# Reading a nanobody interface on an Archangiaceae acetyltransferase

One arginine stands out on this acetyltransferase from Archangiaceae. It projects from a strand and meets three side chains of the starting nanobody, two aromatic and one acidic, showing how arginine can offer both a packing surface and a positive charge.

Target sequence: MDIGQYLRRLGYEGTRAPKLETLRALHHRHLESVPFENLDVHSRRPIVLDEAAFFDKVVRRNRGGFCYELNGLFAALLRALGFQVTYLSGRVSPDGIHPSGPEFDHLVLEVSLDGSSWLVDVGFGEGFVEPPPLVPGPWDSGGQRFHLERLGEDWSLSQDVPGGTRKLLYVFSCVPRRLEEFSEMCRYHQTSPDSFFLKNTLCSLKTPTGRVTLSGNRLIVTGQGQRVERQLATAEDIERALLEHFGIPCGALGGAAAP

Starting nanobody: QVQLVETGGGLVQAGGSLRLSCATSGFNIENFHTGWYRQAPGKERELVASIYISGLIGYADSVKGRFTISRDNAKNTISLEMNSLKPDDTAVYYCNISEGFFTGYSNWGQGTQVTVSS

Co-folded model of the target and the binder:
């Protein structure tokens, strides 16, 4: 892996030492630099769970990806810098109440550092900016409040709803997994009409003041209590928006893989 | 201009039924996660029932089997049928919409009081 090229992709010029400061900075830069996107699902480009493929797509071609790609690639970077990283299986809570998602629905990371474990996630599309330690309790991140709680041998991650109670995001266990164990669920999210990711093209990126999201032909900008939506009329408008807001080169939607 | 207006609250005896309705305007509810929350005196607001963009429906354990959430996209309304009401269901009930997966956008109604007498 070309570490220097990846760090330039993130706009990161800080220390490379495998310490908490580095982890926090890289996590933040990743969320603001690399969009969550499912464009390959809709262009019928198979997503392969391979670190070299992740690097080529995200770093060399300036793309994003969904959880398997983003956390899979970030794990490779962190390992190359000397961090101890473990893949974990998450069960997503689509209703905000129950962890009804299957195992491997989400790929999330555990980083072991100085006798402590840290939850790391640059691939959920929403969530915390700063990695928390794996200890029960709340923390504030990016103007939002999150909670980690023990659930038997598992952990739950929840987020406060403004003026309300907690929304369950996902449940995970600290059982070490291998990347290939996620292949079936990755395939499901590329092919099943019941998968959320088959509904629309989706591209989303955190900004310093909020978030920009392209959902189908809807361009949505949120932040500071405001939401502005525009409908884009043409495929050209969509490709222009992908470049302008996400840095995604022209042809990504029409860039079907050669057989 | 997104607006959400709850109606249908009131006083009811234990074992009774109520139907809450949330009239929405300024958006297409098909594009949002939708839900009902409640807040009892001295407690935090809690999720009661939800319908996600995908159509997935979820209920809090305390209301499962007694409450039914529904959505009418043509009328832009979100409804909560509440049966077998208990005094513990006494709360202000709020309608909510959110794009919850990436934008963080959320909006609330003003709430409607439900009071269940013993």
């Amino acid at each position: 892996m070309d570490i220097g090229q990846y760090l330039r992709r993130l706009g990161y010029e800080g220390t490379r030492a495998p310490k908490l400061e580095t982890l926090r900075a890289l996590h933040h830069r990743h969320l603001e630099s690399v969009p969550f996107e499912n464009l390959d699902v809709h262009s019928r480009r198979p997503i392969v769970l391979d670190e070299a493929a992740f690097f080529d797509k995200v770093v060399r071609r300036n793309r994003g990806g969904f959880c398997y790609e983003l956390n899979g690639l970030f794990a490779a970077l962190l390992r190359a810098l000397g961090f101890q990283v473990t893949y974990l299986s998450g069960r997503v809570s689509p209703d905000g109440i129950h962890p009804s998602g299957p195992e491997f629905d989400h790929l999330v990371l555990e980083v072991s550092l100085d006798g402590s474990s840290w939850l790391v996630d640059v691939g959920f599309g929403e969530g915390f900016v700063e990695p928390p330690p794996l200890v029960p309790g709340p923390w504030d991140s990016g103007g939002q409040r999150f909670h980690l709680e023990r659930l038997g041998e598992d952990w739950s991650l929840s987020q406060d709803v403004p003026g309300g109670t907690r929304k369950l995001l996902y449940v995970f266990s600290c059982v070490p997994r291998r990347l290939e164990e996620f292949s079936e669920m990755c395939r499901y999210h590329q092919t099943s009409p019941d998968s959320f990711f088959l509904k629309n093209t989706l591209c989303s990126l955190k900004t310093p003041t909020g978030r920009v999201t392209l959902s189908g032909n809807r361009l949505i900008v949120t932040g500071q209590g405001q939401r502005v939506e525009r409908q884009l009329a043409t495929a050209e408008d969509i490709e222009r928006a992908l470049l302008e807001h996400f840095g995604i080169p022209c042809g990504a939607l029409g860039g079907a893989a050669a057989p | 201009q997104v607006q959400l207006v709850e109606t249908g609250g009131g006083l009811v005896q234990a074992g009774g039924s109520l139907r809450l309705s949330c009239a929405t305007s300024g958006f297409n509810i098909e594009n949002f996660h939708t839900g009902w929350y409640r807040q009892a005196p001295g407690k935090e607001r809690e999720l009661v029932a939800s319908i996600y963009i995908s159509g997935l429906i979820g209920y809090a354990d305390s209301v499962k089997g007694r409450f039914t959430i529904s959505r009418d996209n043509a009328k832009n309304t979100i409804s909560l049928e509440m049966n077998s009401l208990k005094p513990d269901d006494t709360a202000v009930y709020y309608c909510n919409i959110s794009e919850g997966f990436f934008t963080g956008y959320s909006n609330w109604g003003q709430g409607t009081q439900v009071t269940v007498s013993s």

All structures here are computed, and the effects on binding are predictions that no experiment has checked. Numbering runs sequentially along each chain and follows no antibody scheme.

The arginine is target R227, and its binder partners are F32 in CDR1 and E99 and Y105 in CDR3, the first and third binding loops. CDR2 meets the target loop around D95, while the framework reaches target V161 to T165. Each variant makes its replacements in the running best, initially the starting nanobody.

## F to W at position 101, Y to E at position 105

This pair is predicted to weaken binding greatly. In the starting CDR3, F101 rests against target F196 and Y105 against target R227. The variant has no reliable modeled placement, so its contacts are unknown. Glutamate might seem a natural partner for arginine, but it removes one ring while tryptophan enlarges another. Neither replacement is kept.

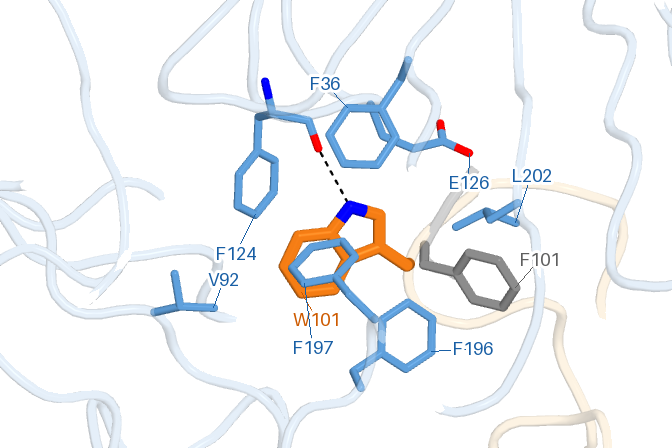
F to W at position 101 near target F124, F196 and L202, with the old side chain gray, the new one orange and target residues blue. Throughout, dashed lines are the polar contacts of just the one model drawn; the text counts only contacts that most of the models share.

## I to T at position 57, T to G at position 103, G to S at position 104

The calculation favors this variant, which becomes the running best. Position 57 in CDR2 has no lasting target contact in either form. In CDR3, T103 lies against target T213, I220 and T222, with a backbone hydrogen bond to T222, whereas glycine only grazes E126, R211 and T222. The new S104 adds faint contact with target Q144 and T222.

Binder E99 also loses its salt bridge to target R218, along with its closeness to the like-charged E229. Less repulsion or a more relaxed loop may offset the lost contacts, but no single replacement can take the credit.

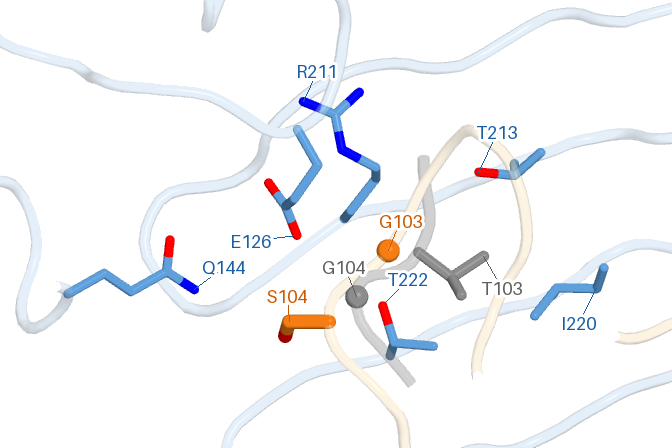
T to G at position 103 and G to S at position 104, with target E126, Q144, T213 and T222.

## S to R at position 50, Y to F at position 52

These CDR2 replacements are computed to be strongly unfavorable and are dropped. Binder S50 only brushes target D95, while arginine hydrogen bonds to its backbone. Phenylalanine preserves the packing of Y52 against target P94 and D95 but loses the hydrogen bond to the D95 backbone. The missing hydroxyl or the bulky new charge could be responsible.

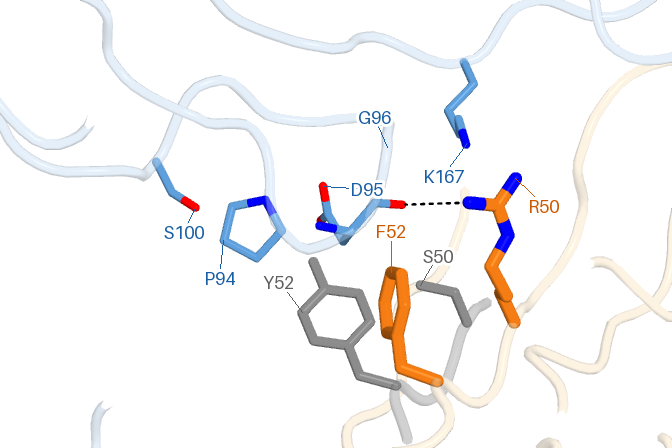
S to R at position 50 and Y to F at position 52, beside target P94, D95 and G96.

## N to E at position 31, E to Y at position 99, F to V at position 101

Binding is predicted to diminish sharply, so the running best stands. Beforehand, binder N31 contacts target R218, E99 forms a salt bridge with target R227, and F101 meets target F124 and F196. No dependable complex emerges afterward. Removing a charge pair and shrinking a hydrophobic side chain are both plausible costs.

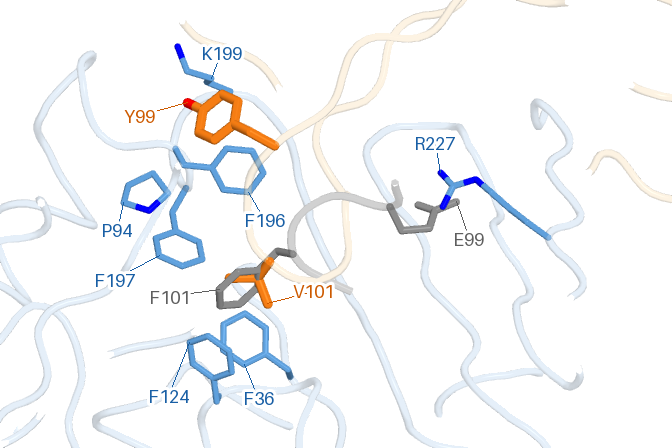
E to Y at position 99 and F to V at position 101, with target F124, F196 and R227.

## F to D at position 102

This single replacement is predicted to strengthen binding and is carried forward. Binder F102 sits among target F36, G125, L202, S204, R211 and T213. Aspartate instead lies against target R211 and T222 and hydrogen bonds to T222. Its neighbor F101 gains packing with target L202 and a backbone hydrogen bond to R211.

An acidic group probably suits the surroundings of this arginine and lets CDR3 settle differently. Even a well-packed aromatic residue can be worth replacing.

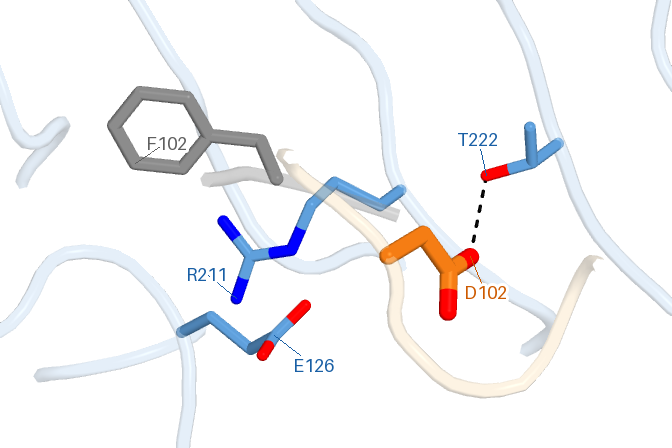
F to D at position 102 with target E126, R211 and T222, the old binder overlaid on the new pose.

## N to Q at position 31, F to Y at position 32, S to D at position 54

The calculation strongly disfavors this variant, and it is set aside. In CDR1, Q31 and Y32 retain packing against target R218 and R227, respectively, and each adds a hydrogen bond to its arginine. Position 54 in CDR2 skims target F196 and K199 before and after. Although binder Y52 loses packing with target G96, the contacts do not explain so large a setback.

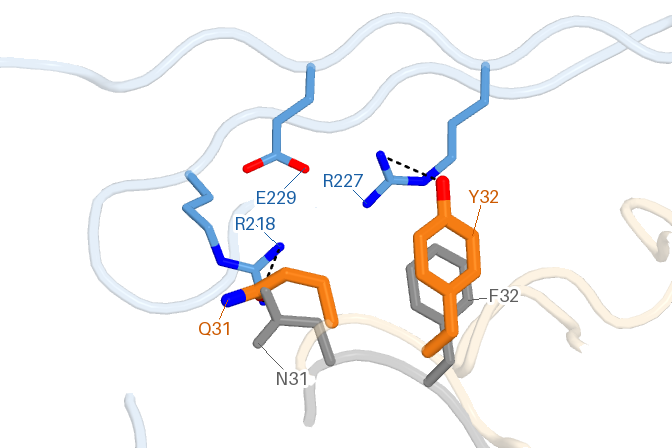
N to Q at position 31 and F to Y at position 32, near target R218, R227 and E229.

## N to Q at position 31, G to F at position 100

Together these replacements are predicted to boost binding, and both enter the running best. Binder Q31 again adds a hydrogen bond to target R218. In CDR3, G100 has only marginal contact with target E126, whereas phenylalanine reaches F196 and L202. Binder F101 trades target L202 for I220. Covering the hydrophobic patch is a plausible benefit, though its share cannot be separated from that of Q31.

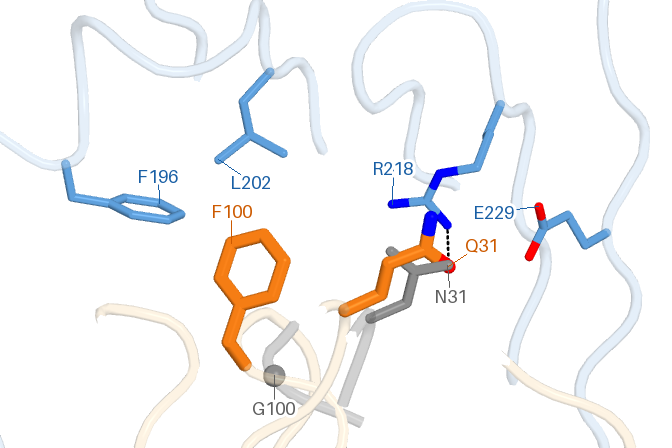
N to Q at position 31 and G to F at position 100, with target F196, L202 and R218.

## F to G at position 32, S to T at position 54, Y to Q at position 105

This combination is predicted to be very harmful and is discarded. Binder F32 and Y105 both lean on target R227, with Y105 also covering G225 and Q226. Glycine makes no persistent contact, and glutamine moves to target T222. Binder T54 gains packing with target F196, but Y52 loses several contacts with the target loop. Stripping both rings from the arginine may be the main cost.

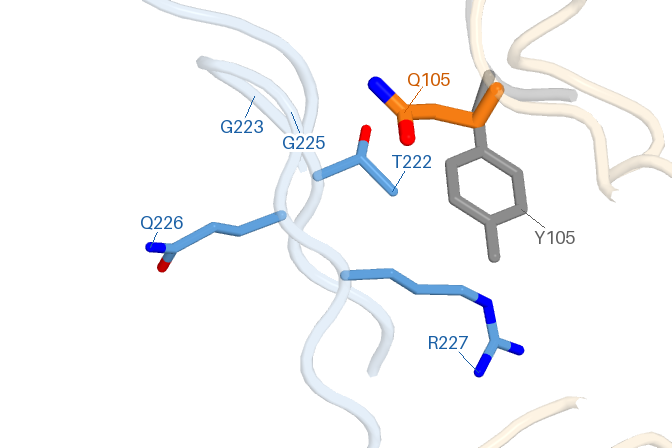
Y to Q at position 105, beside target T222, G225, Q226 and R227.

## S to D at position 54, S to A at position 106

Predicted binding weakens greatly, leaving the running best unchanged. Binder position 54 stays at the fringe of target K199, with no salt bridge. In CDR3, S106 grazes target V161 and P162, while alanine settles against P162. Binder Y52 loses its packing with target D95 and G96 and its hydrogen bond to G96, which suggests a disturbed CDR2.

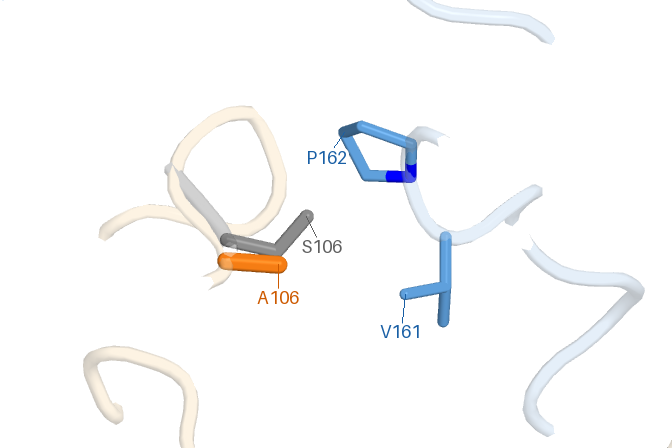
S to A at position 106, with target V161 and P162.

## S to T at position 106

Threonine is predicted to be harmless but brings no clear gain, so serine stays. The extra methyl group turns light contact with target V161 and P162 into packing. Meanwhile, binder F101 shifts from target T213 and I220 toward F36, G125 and L202, and E99 loses packing with target R227. The gains and losses may cancel.

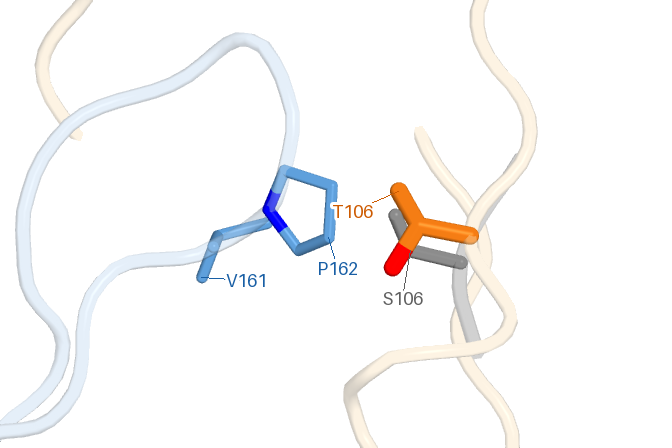
S to T at position 106, next to target V161 and P162.

## S to G at position 50, G to L at position 103

This variant is computed to be unfavorable and is not retained. Glycine removes the hydrogen bond from binder S50 to the backbone of target D95. Leucine keeps the backbone hydrogen bond that G103 now makes to target E126 and adds packing with E126, Q159 and K167. Those polar partners may suit leucine poorly, or the lost CDR2 bond may matter more.

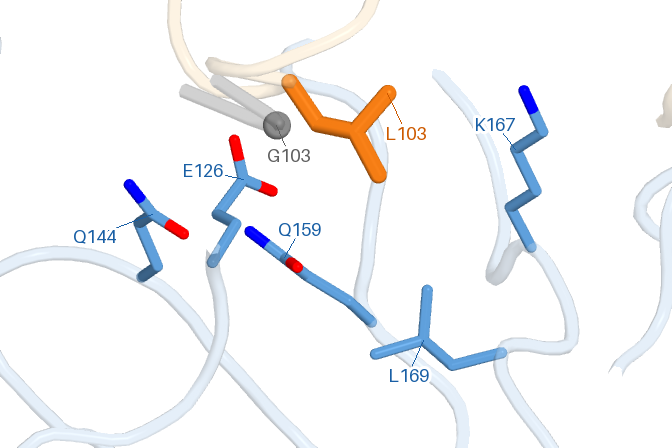
G to L at position 103, among target E126, Q159 and K167.

## S to A at position 106

Alone, this replacement is predicted to be neutral, and the running best keeps serine. Alanine again firms up a light contact with target P162, with no changes elsewhere. The comparison is useful because the same replacement fares far worse alongside S to D at position 54. Aspartate is therefore the likely culprit there, and perhaps also in the earlier variant containing Q31, Y32 and D54.

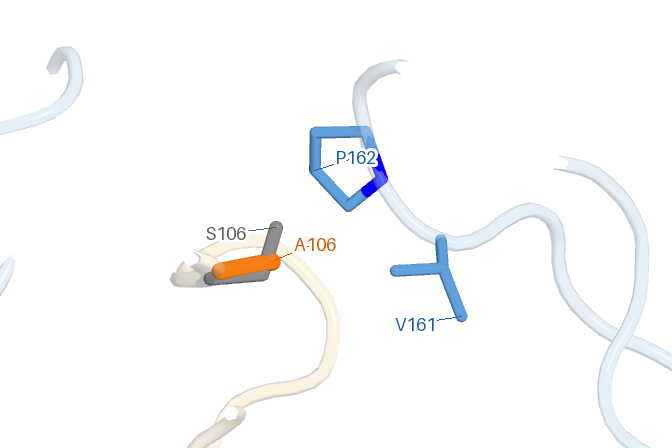
S to A at position 106, beside target V161 and P162.

## N to P at position 96

Proline is predicted to diminish binding severely and is rejected. Binder N96, at the base of CDR3, scarcely reaches target V161, and the variant cannot be placed on the target with confidence. Proline restricts the backbone and lacks an amide hydrogen, so it may distort the support for the whole loop.

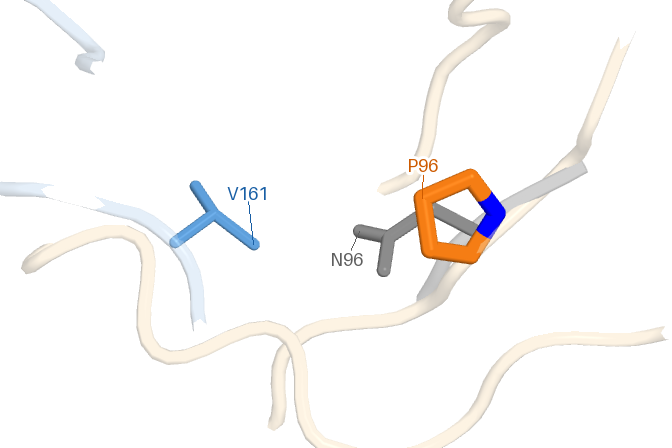
N to P at position 96 near target V161, the variant overlaid on the earlier design's pose.

## F to L at position 32

The calculation disfavors leucine, so phenylalanine remains. The binder's ring lies against target R227, which leucine hardly reaches, and binder E99 also loses its packing with that arginine. Hydrophobicity alone seems insufficient here, probably because a flat ring matches arginine better than a branched side chain does.

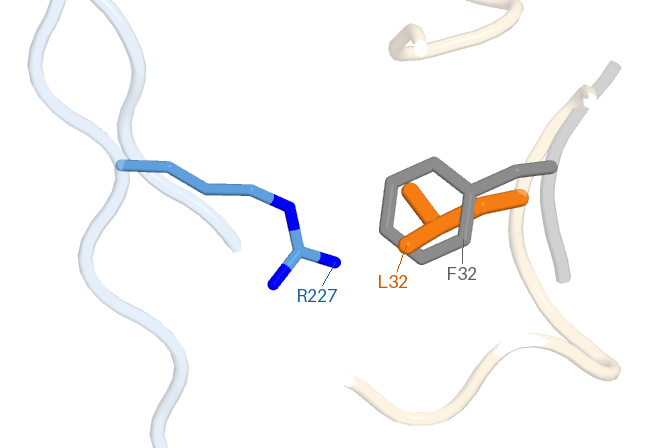
F to L at position 32, with target R227.

## T to L at position 57, S to G at position 98, E to A at position 99

These replacements are predicted to be highly harmful, and none is kept. Binder T57 and S98 make only glancing contact with target D95 and V161, respectively, while E99 packs and pairs its charge with target R227. The variant yields no trustworthy pose. Losing the salt bridge is a reasonable suspect, as with tyrosine at position 99, but neither variant isolates it.

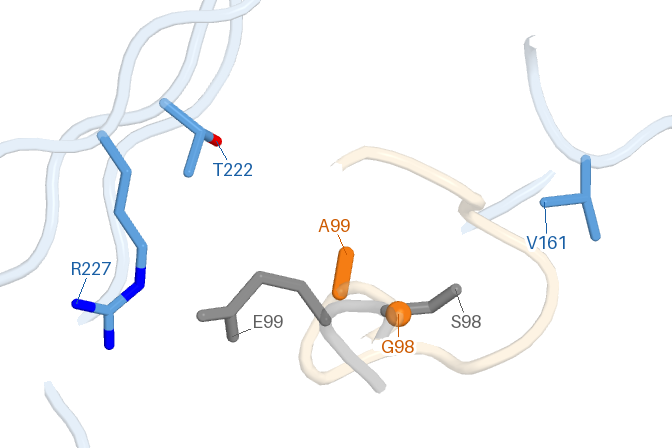
S to G at position 98 and E to A at position 99 with target V161, T222 and R227, the variant overlaid on the earlier design's pose.

## E to D at position 99, S to A at position 106

Predicted binding is essentially unchanged, and the running best stays. Binder D99 preserves the salt bridge to target R227 but gives up the packing of the longer glutamate. Binder A106 meets target P162 as before. Since that alanine is neutral alone, position 99 appears to depend more on charge than on length.

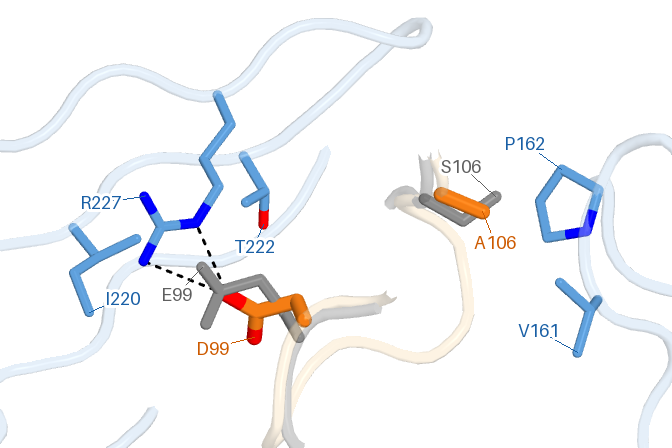
E to D at position 99 and S to A at position 106, with target V161, P162 and R227.

## The overall best design

Final sequence: QVQLVETGGGLVQAGGSLRLSCATSGFNIEQFHTGWYRQAPGKERELVASIYISGLTGYADSVKGRFTISRDNAKNTISLEMNSLKPDDTAVYYCNISEFFDGSYSNWGQGTQVTVSS

This design is predicted to bind far more strongly than the start. It carries N to Q at position 31, I to T at position 57, G to F at position 100, F to D at position 102, T to G at position 103 and G to S at position 104.

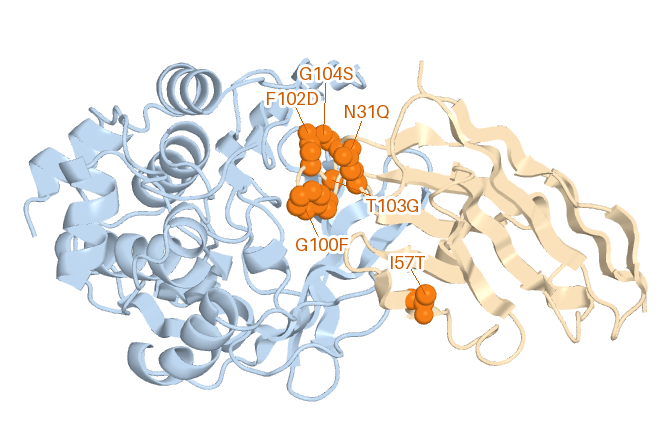
The final complex, with the target pale blue, the binder pale orange and side chains that differ from the start as orange spheres.

## What this target wants from a binder

The predictions favor surrounding target R227 with aromatic rings at binder positions 32 and 105 and an acid, glutamate or aspartate, at 99. Of the two rings, only position 32 is tested alone.

Further along CDR3, they favor aspartate at 102, beside target R211 and T222. The best model also places F100 against target F196 and L202, F101 against target T213 and I220, and the small G103 and S104 where their backbones hydrogen bond to target E126 and Q144. In CDR1, Q31 hydrogen bonds to target R218. Apart from D102, these preferences rest on combined replacements.

In CDR2, the favored S50 and Y52 offer hydroxyl groups to the target backbone at D95 and G96. Framework R45 and W108 hold the target segment from V161 to T165, though neither is varied. Position 106 tolerates serine, alanine or threonine.

The calculations argue against proline at 96, leucine at 32 and probably aspartate at 54, and, less directly, against removing the acid at 99. Added contacts alone are a poor guide, since several variants gain them and are still predicted to bind more weakly.